Side-chain requirements of a minibinder against an Actinomycetota protein-tyrosine-phosphatase

The starting design is a helical minibinder of 63 residues that rests its first two helices and N-terminal loop against a protein-tyrosine-phosphatase from Actinomycetota.

Target sequence: MTSMTWLNERQRDGGIDEVQVDGATGSLWLCGKHRIGPDPEGVVASVAASVVVCLTEAHELVDRYPAYVEWLTSDPRARWFPIPDLSVPDEDEWTSFIAGMLTDLRSGKHVIVHCAAGIGRAGTAACSVLLAAGLSLAEAEQLVTMSRPGAGPQSGEQAAFIRRWAANLPIVNQQ

Starting design: MSKYDPLSPEDVQETLSEALGNGSSYEMALKILEYFSGGNKEVFEKYVKELEKFVKKNPDKVR

The predicted pose of the binder on its target:
């Protein structure tokens, strides 16, 4: 990796980063809306994604990326699960949604998950996938933030949510 | 706005709101902004000015 070349490509859109999911043949990718919104097909092709998870609400996208909003409502690869910024999802809906993402990953599908900046909501989703895959919360949080600087909940409502959600998960294997 | 231009002040404020509202420290917010700036000094300095504005308006959101 050369610092200047890598950094120039990321200046305007915050880049796209992979989070390793042990035991999965598919790849999990995190980004913000400024990476995927201008050209969803290009980003999908670049990581060979067959699933795009959008966690932003429509009002966060429609003024700048109306074509992406149309893409999200029509493309069969889109999984739109809007969460208000800095807020948390419903626990039961989240459990089902995360299980679906992990199933996709384990079946060899490559999944993009994004929110506005790809830090909070997308990072919480990545931590949730890792928890469902069997990592401890500390391991999941560390892996996510190492993969994408600052990603994942640090404190506040999202951190409280992920701790509660982790404690209520069905028994996961201890491996 | 070009899809490859630097983030606008509004975009930077939105990024900071997500990061700091999620509990990132001031130091982590700087790392996020440096990452988003691609290491370009002029861009990073503009982003840091937005962080300074954000902290002034939202002191309770900064650890």
């Amino acid at each position: 990796m050369t610092s200047m070349t890598w950094l120039n490509e990321r200046q305007r859109d915050g880049g796209i980063d992979e989070v390793q999911v042990d035991g999965a043949t598919g790849s999990l990718w995190l980004c913000g809306k400024h990476r995927i919104g201008p050209d969803p097909e290009g980003v999908v092709a670049s990581v060979a994604a067959s699933v795009v998870v959008c966690l932003t609400e429509a009002h966060e996208l429609v003024d700048r990326y109306p074509a992406y909003v149309e893409w999200l409502t029509s493309d069969p690869r889109a999984r739109w699960f809007p969460i208000p910024d800095l807020s948390v999802p419903d626990e039961d809906e989240w459990t089902s949604f995360i299980a679906g993402m992990l199933t996709d990953l384990r079946s060899g599908k490559h999944v993009i998950v994004h929110c506005a900046a790809g830090i909070g909501r997308a990072g919480t989703a990545a931590c949730s996938v890792l928890l469902a895959a069997g990592l401890s919360l500390a391991e999941a949080e560390q892996l996510v933030t190492m993969s994408r600087p600052g990603a994942g909940p640090q404190s506040g409502e999202q951190a409280a949510f992920i701790r509660r959600w982790a404690a209520n998960l069905p028994i996961v294997n201890q491996q | 706005m070009s899809k490859y231009d630097p983030l606008s002040p509004e975009d930077v404020q939105e990024t900071l709101s997500e990061a700091l509202g999620n509990g990132s420290s001031y130091e982590m917010a700087l790392k996020i902004l440096e990452y988003f700036s691609g290491g370009n000094k002029e861009v990073f300095e503009k982003y840091v000015k937005e962080l300074e504005k954000f902290v002034k308006k939202n002191p309770d959101k900064v650890r």

On binder helix 1, E18 hydrogen-bonds to the backbone of target A117, G120 and R121, while D11 and E14 form salt bridges with target R64 and K33, respectively. Binder N22 pairs its backbone with that of target Q154 and S155. On helix 2, M28 and I32 lie against target G150, Y35 hydrogen-bonds to target R10 and D17, and F36 covers target G14. All structures and outcomes here are computed predictions, not measurements. Each mutant is built on and compared with the baseline, the best design up to that point, and mutations always refer to the binder.

With E18N and F36L, predicted affinity falls sharply. The mutant cannot be placed reliably on the target, so its contacts are unknown. Asparagine lacks the reach and charge that probably suit glutamate to the backbone around target G120, but the loss of the ring over target G14 may also matter.

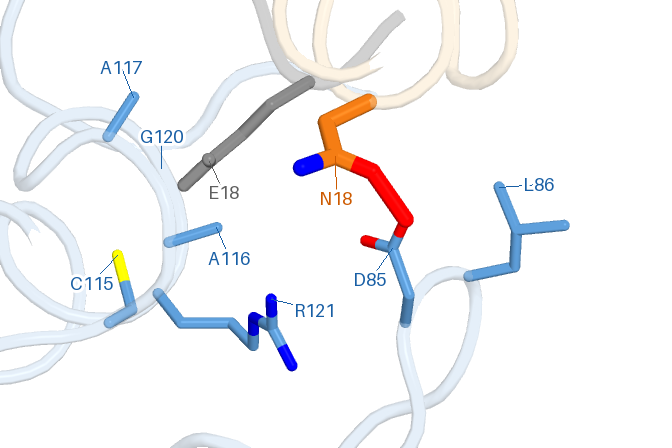
E18N is shown near target A117, G120 and R121, with the old side chain gray, the new one orange and target residues blue. Here and below, any dashes link polar atoms that lie close in one sampled model; only those that persist from model to model count as bonds in the text.

Combining E14W, E18L and I32A makes predicted binding far weaker, with no dependable binding mode. Tryptophan cannot replace the salt bridge to target K33, the leucine side chain cannot accept hydrogen bonds, and alanine offers less surface to target G150. Any of these could contribute.

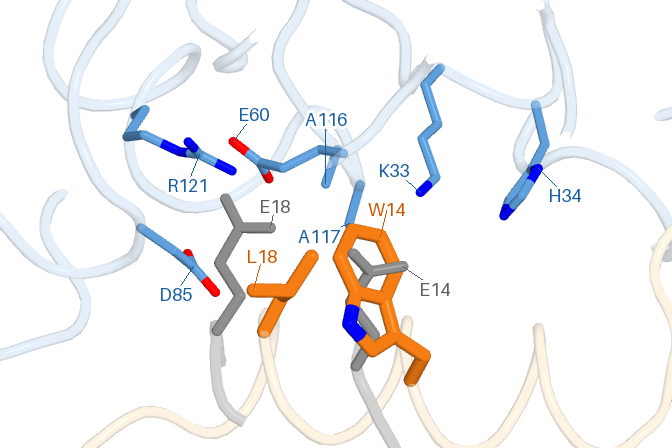
E18L and E14W are shown with target K33, E60, A117 and R121.

For L7M, T15V and E34L, predicted affinity rises greatly. Binder L7 lay against target H34, whereas M7 makes a backbone hydrogen bond with target Q11. Binder V15 keeps threonine's contact with target A117, plausibly a better nonpolar match, and position 34 has no persistent contact in either form. Binder F36 also gains a backbone bond to target Q11 and packing against target I119. The effects cannot be separated, and all three mutations enter the baseline.

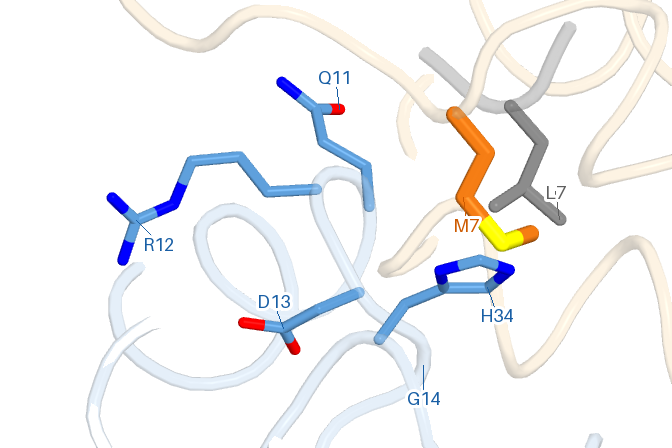
L7M is shown with target Q11, R12 and H34.

The Y4D and M7L mutant has much weaker predicted binding. Binder position 4 trades packing against target N8 for a salt bridge with target R12, and L7 keeps the bond to target Q11 while touching target H34. However, binder E18 loses its hold on target I119, and binder N22 its contact with target P153. These distant losses may outweigh the new charge pair.

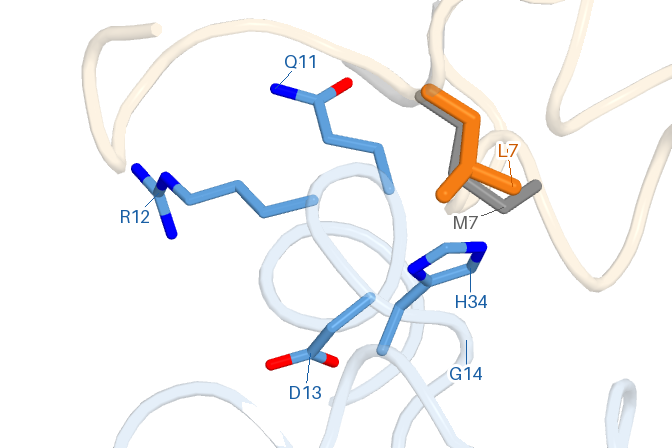
M7L is shown beside target Q11, R12 and H34.

A29M and P59K together strengthen predicted binding, and both are carried forward. Neither position contacts the target consistently, before or after. Binder N22 gains a hydrogen bond to the backbone of target G150, which suggests an indirect effect, although the contacts do not reveal its source.

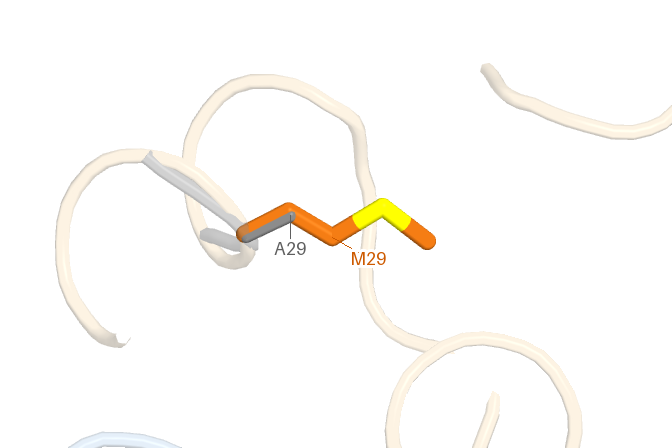
A29M is shown with no target residue near enough to draw.

Under D5I, N22S and M28A, predicted affinity falls. Binder position 5 stays peripheral. Serine keeps the main-chain pairing but loses asparagine's hydrogen bonds to target G150 and G152 and its packing against target G120 and P153. Alanine gives up methionine's contact with target G150. Both side chains may be too short to engage this glycine-rich surface.

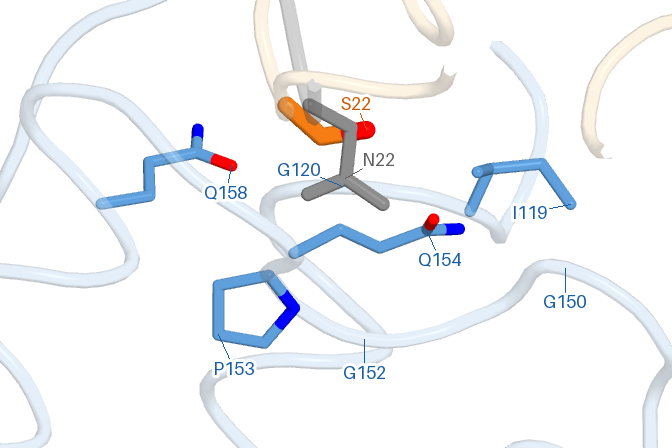
N22S is shown with target G120, G150, G152 and P153.

V15I, M28R and L34E give weaker predicted binding. Isoleucine still meets target A117, and binder position 34 remains without a lasting contact. Arginine adds hydrogen bonds to target T145, G150, A151 and Q154. Meanwhile binder E18 gains a salt bridge with target R121 but loses its bonds to the backbone of target I119 and G120, possibly a poor exchange.

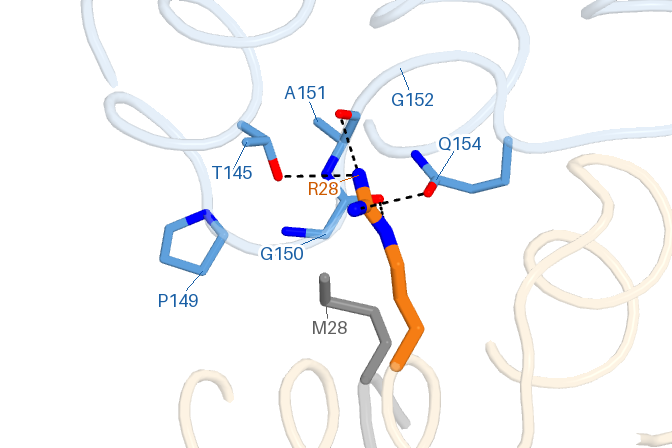
M28R is shown with target T145, G150, A151 and Q154.

When D11Y is paired with N22V, predicted affinity falls steeply. Tyrosine stays against target H34 but loses aspartate's hydrogen bond to it and the salt bridge with target R64. Valine packs much as asparagine did, without the bonds to target G150 and G152. Packing alone seems a poor substitute for polar contacts at one or both sites.

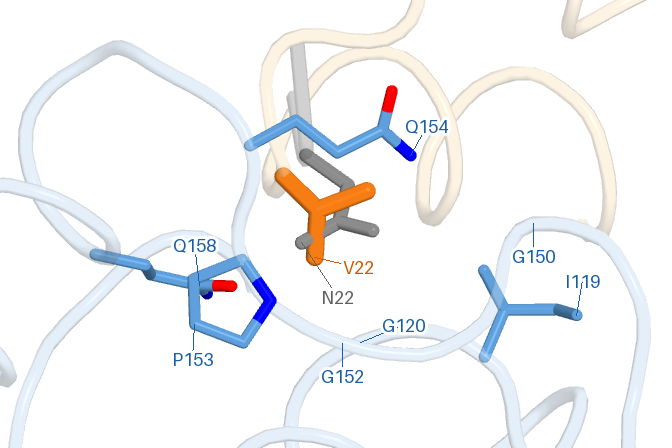
N22V is shown among target G120, G150, G152 and P153.

The mutant carrying M1D, K3D and F36V is predicted to bind far more weakly, and its placement is uncertain. In the baseline, M1 grazes target R12, K3 makes a backbone hydrogen bond with it, and F36 fits against target G14, I119 and R148. Valine is probably too small to span that site, though the more acidic N-terminus could share responsibility.

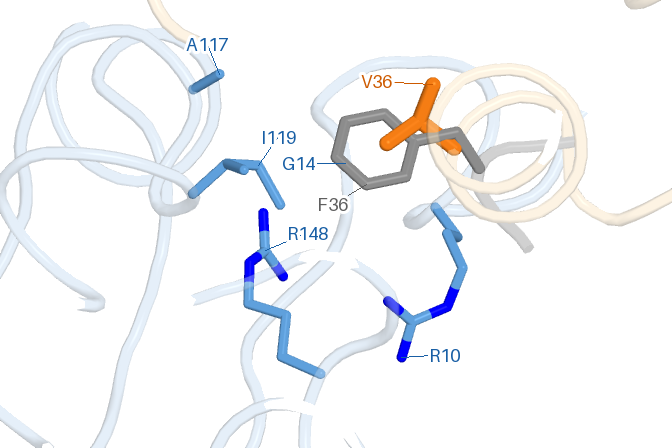
F36V is shown with target G14, I119 and R148.

E18I, Y35N and S37I bring a large fall in predicted affinity and leave no trustworthy model of the complex. Binder S37 only brushed target Q11, so the other mutations are likelier causes. They remove the carboxylate held by target A117, I119 and G120, and the tyrosine that lay against target R10, D17, R148 and P149.

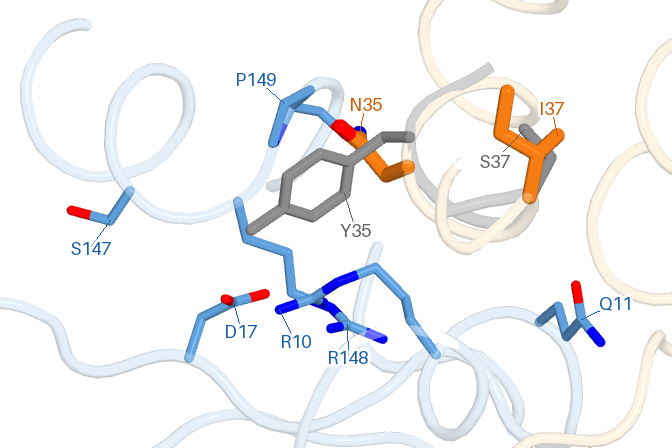
Y35N and S37I are laid onto the baseline pose beside target R10, Q11, D17, R148 and P149.

With N22Q and F36T, predicted binding is much weaker. Glutamine keeps the main-chain pairing and the hydrogen bond to target G150, and bonds to target G120 in place of G152. Threonine retains the backbone bond to target Q11 but loses all of phenylalanine's packing, which looks the more serious change.

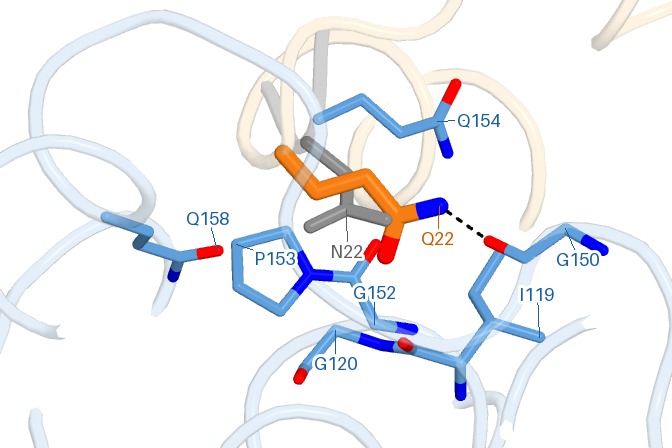
N22Q is shown with target I119, G120, G150 and Q154.

M7L with V43I lowers predicted affinity. Leucine rests against target R12 and H34 but lacks the backbone bond that methionine made with target Q11. On binder helix 3, isoleucine touches target Q11 just as valine did. The visible change is thus at binder position 7, although extra bulk at position 43 cannot be excluded as a cause.

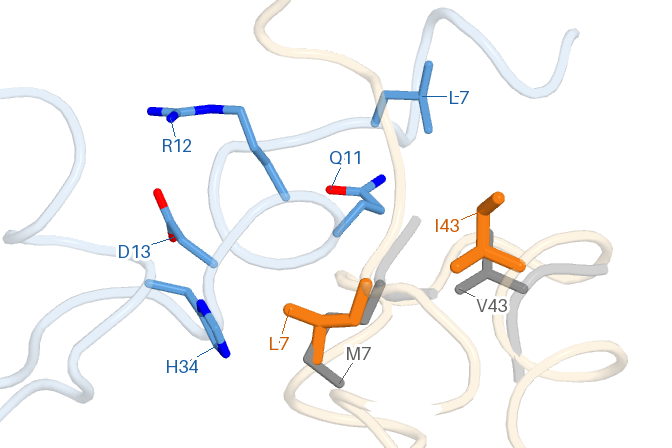
M7L and V43I are shown with target Q11, R12 and H34.

P6A and N22Q leave predicted affinity essentially unchanged, and the baseline is kept. Binder position 6 stays at the fringe, while glutamine hydrogen-bonds to the backbone of target G120, G150 and G152. The longer amide appears to be tolerated, which points to F36T as the main liability when it accompanied N22Q.

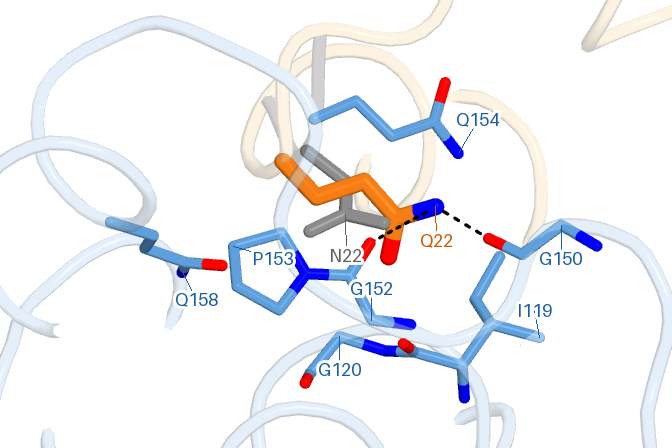
N22Q is shown beside target I119, G120, G150 and G152.

For K3R, P6L and E14D, predicted binding is weaker. Binder position 3 loses its backbone bond with target R12, while leucine gains packing against target Q11. Aspartate preserves glutamate's salt bridge with target K33 and hydrogen bond to target H34. A shifted N-terminal loop is one possible explanation, but no mutation is tested alone.

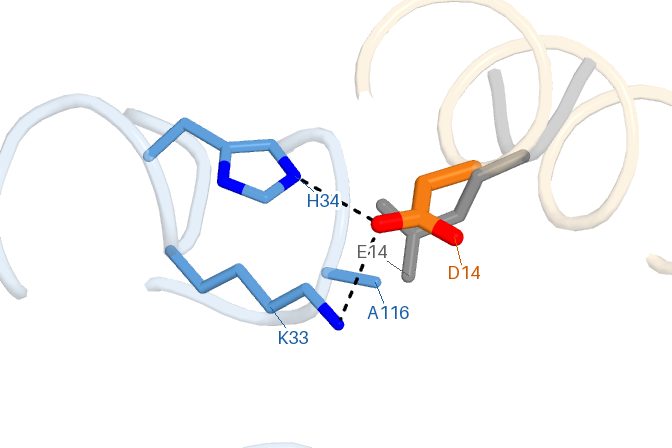
E14D is shown with target K33, H34 and A116.

After D5E, M7S and D11N, predicted affinity falls markedly. Binder position 5 remains marginal, but binder residues 7 and Y47 both lose their bonds to the backbone of target Q11. Asparagine only skims target H34 and R64, which aspartate engaged directly. Since the two side chains are similar in size, those contacts probably depend on the charge.

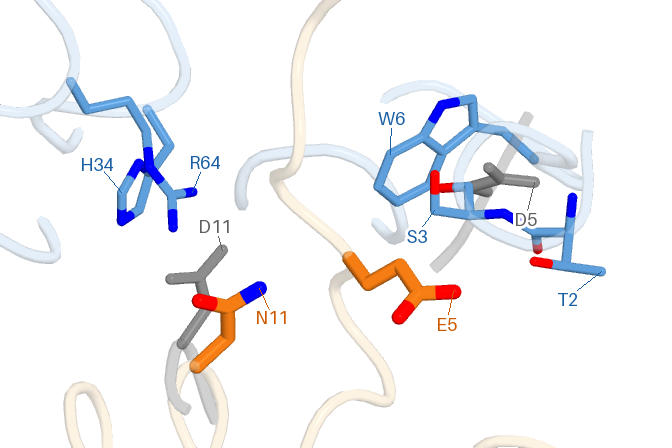
D11N and D5E are shown with target S3, H34 and R64.

E18M, G23Y and S24H make predicted binding far weaker, and no reliable arrangement emerges. Methionine cannot reproduce glutamate's hydrogen bonds to the target backbone. Binder G23 and S24 sat at the edge of the interface near target Q154, where bulky rings might also distort the turn between helices.

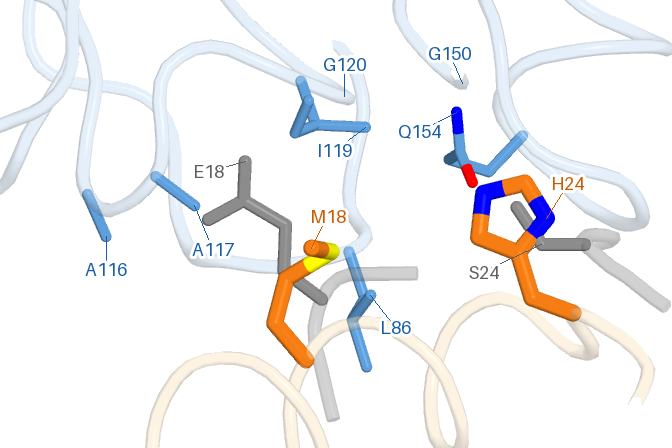
E18M and S24H are shown with target A117, I119, G120 and Q154.

The best design overall carries L7M, T15V, A29M, E34L and P59K. Its interface is modelled with confidence, and its predicted binding is much stronger than that of the starting design.

Final design: MSKYDPMSPEDVQEVLSEALGNGSSYEMMLKILLYFSGGNKEVFEKYVKELEKFVKKNKDKVR

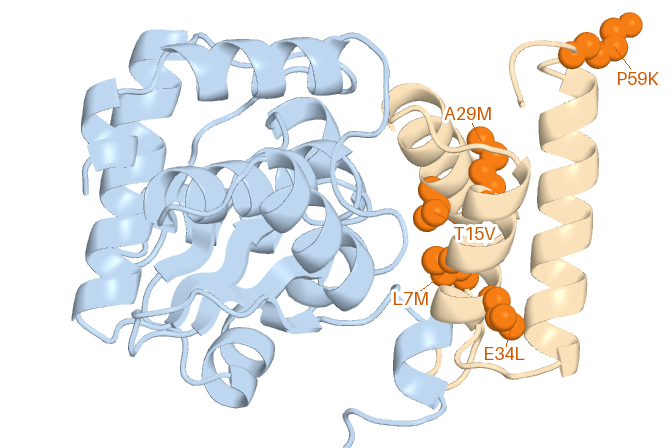
The final complex is shown with the target pale blue, the binder pale orange and side chains that differ from the start as orange spheres.

Because the mutations come in groups, preferences at single positions remain inferences. On binder helix 1, the predictions favor glutamate at 18 against the backbone of target A117, I119 and G120, and an amide at 22 for the backbone around target G150. They also favor acidic residues at 11 and 14, facing target R64, H34 and K33. On helix 2 they favor tyrosine at 35 and phenylalanine at 36, with nonpolar side chains at 28 and 32 over target G150. Methionine at 7 and valine at 15 accompany the largest predicted gain.

The predictions argue against neutralizing binder D11 or E18, shrinking the aromatic pair, or loosening the N-terminal loop from target Q11 and R12. New salt bridges and hydrogen bonds do not by themselves ensure higher predicted affinity, particularly when existing bonds to the target's loop backbones are lost.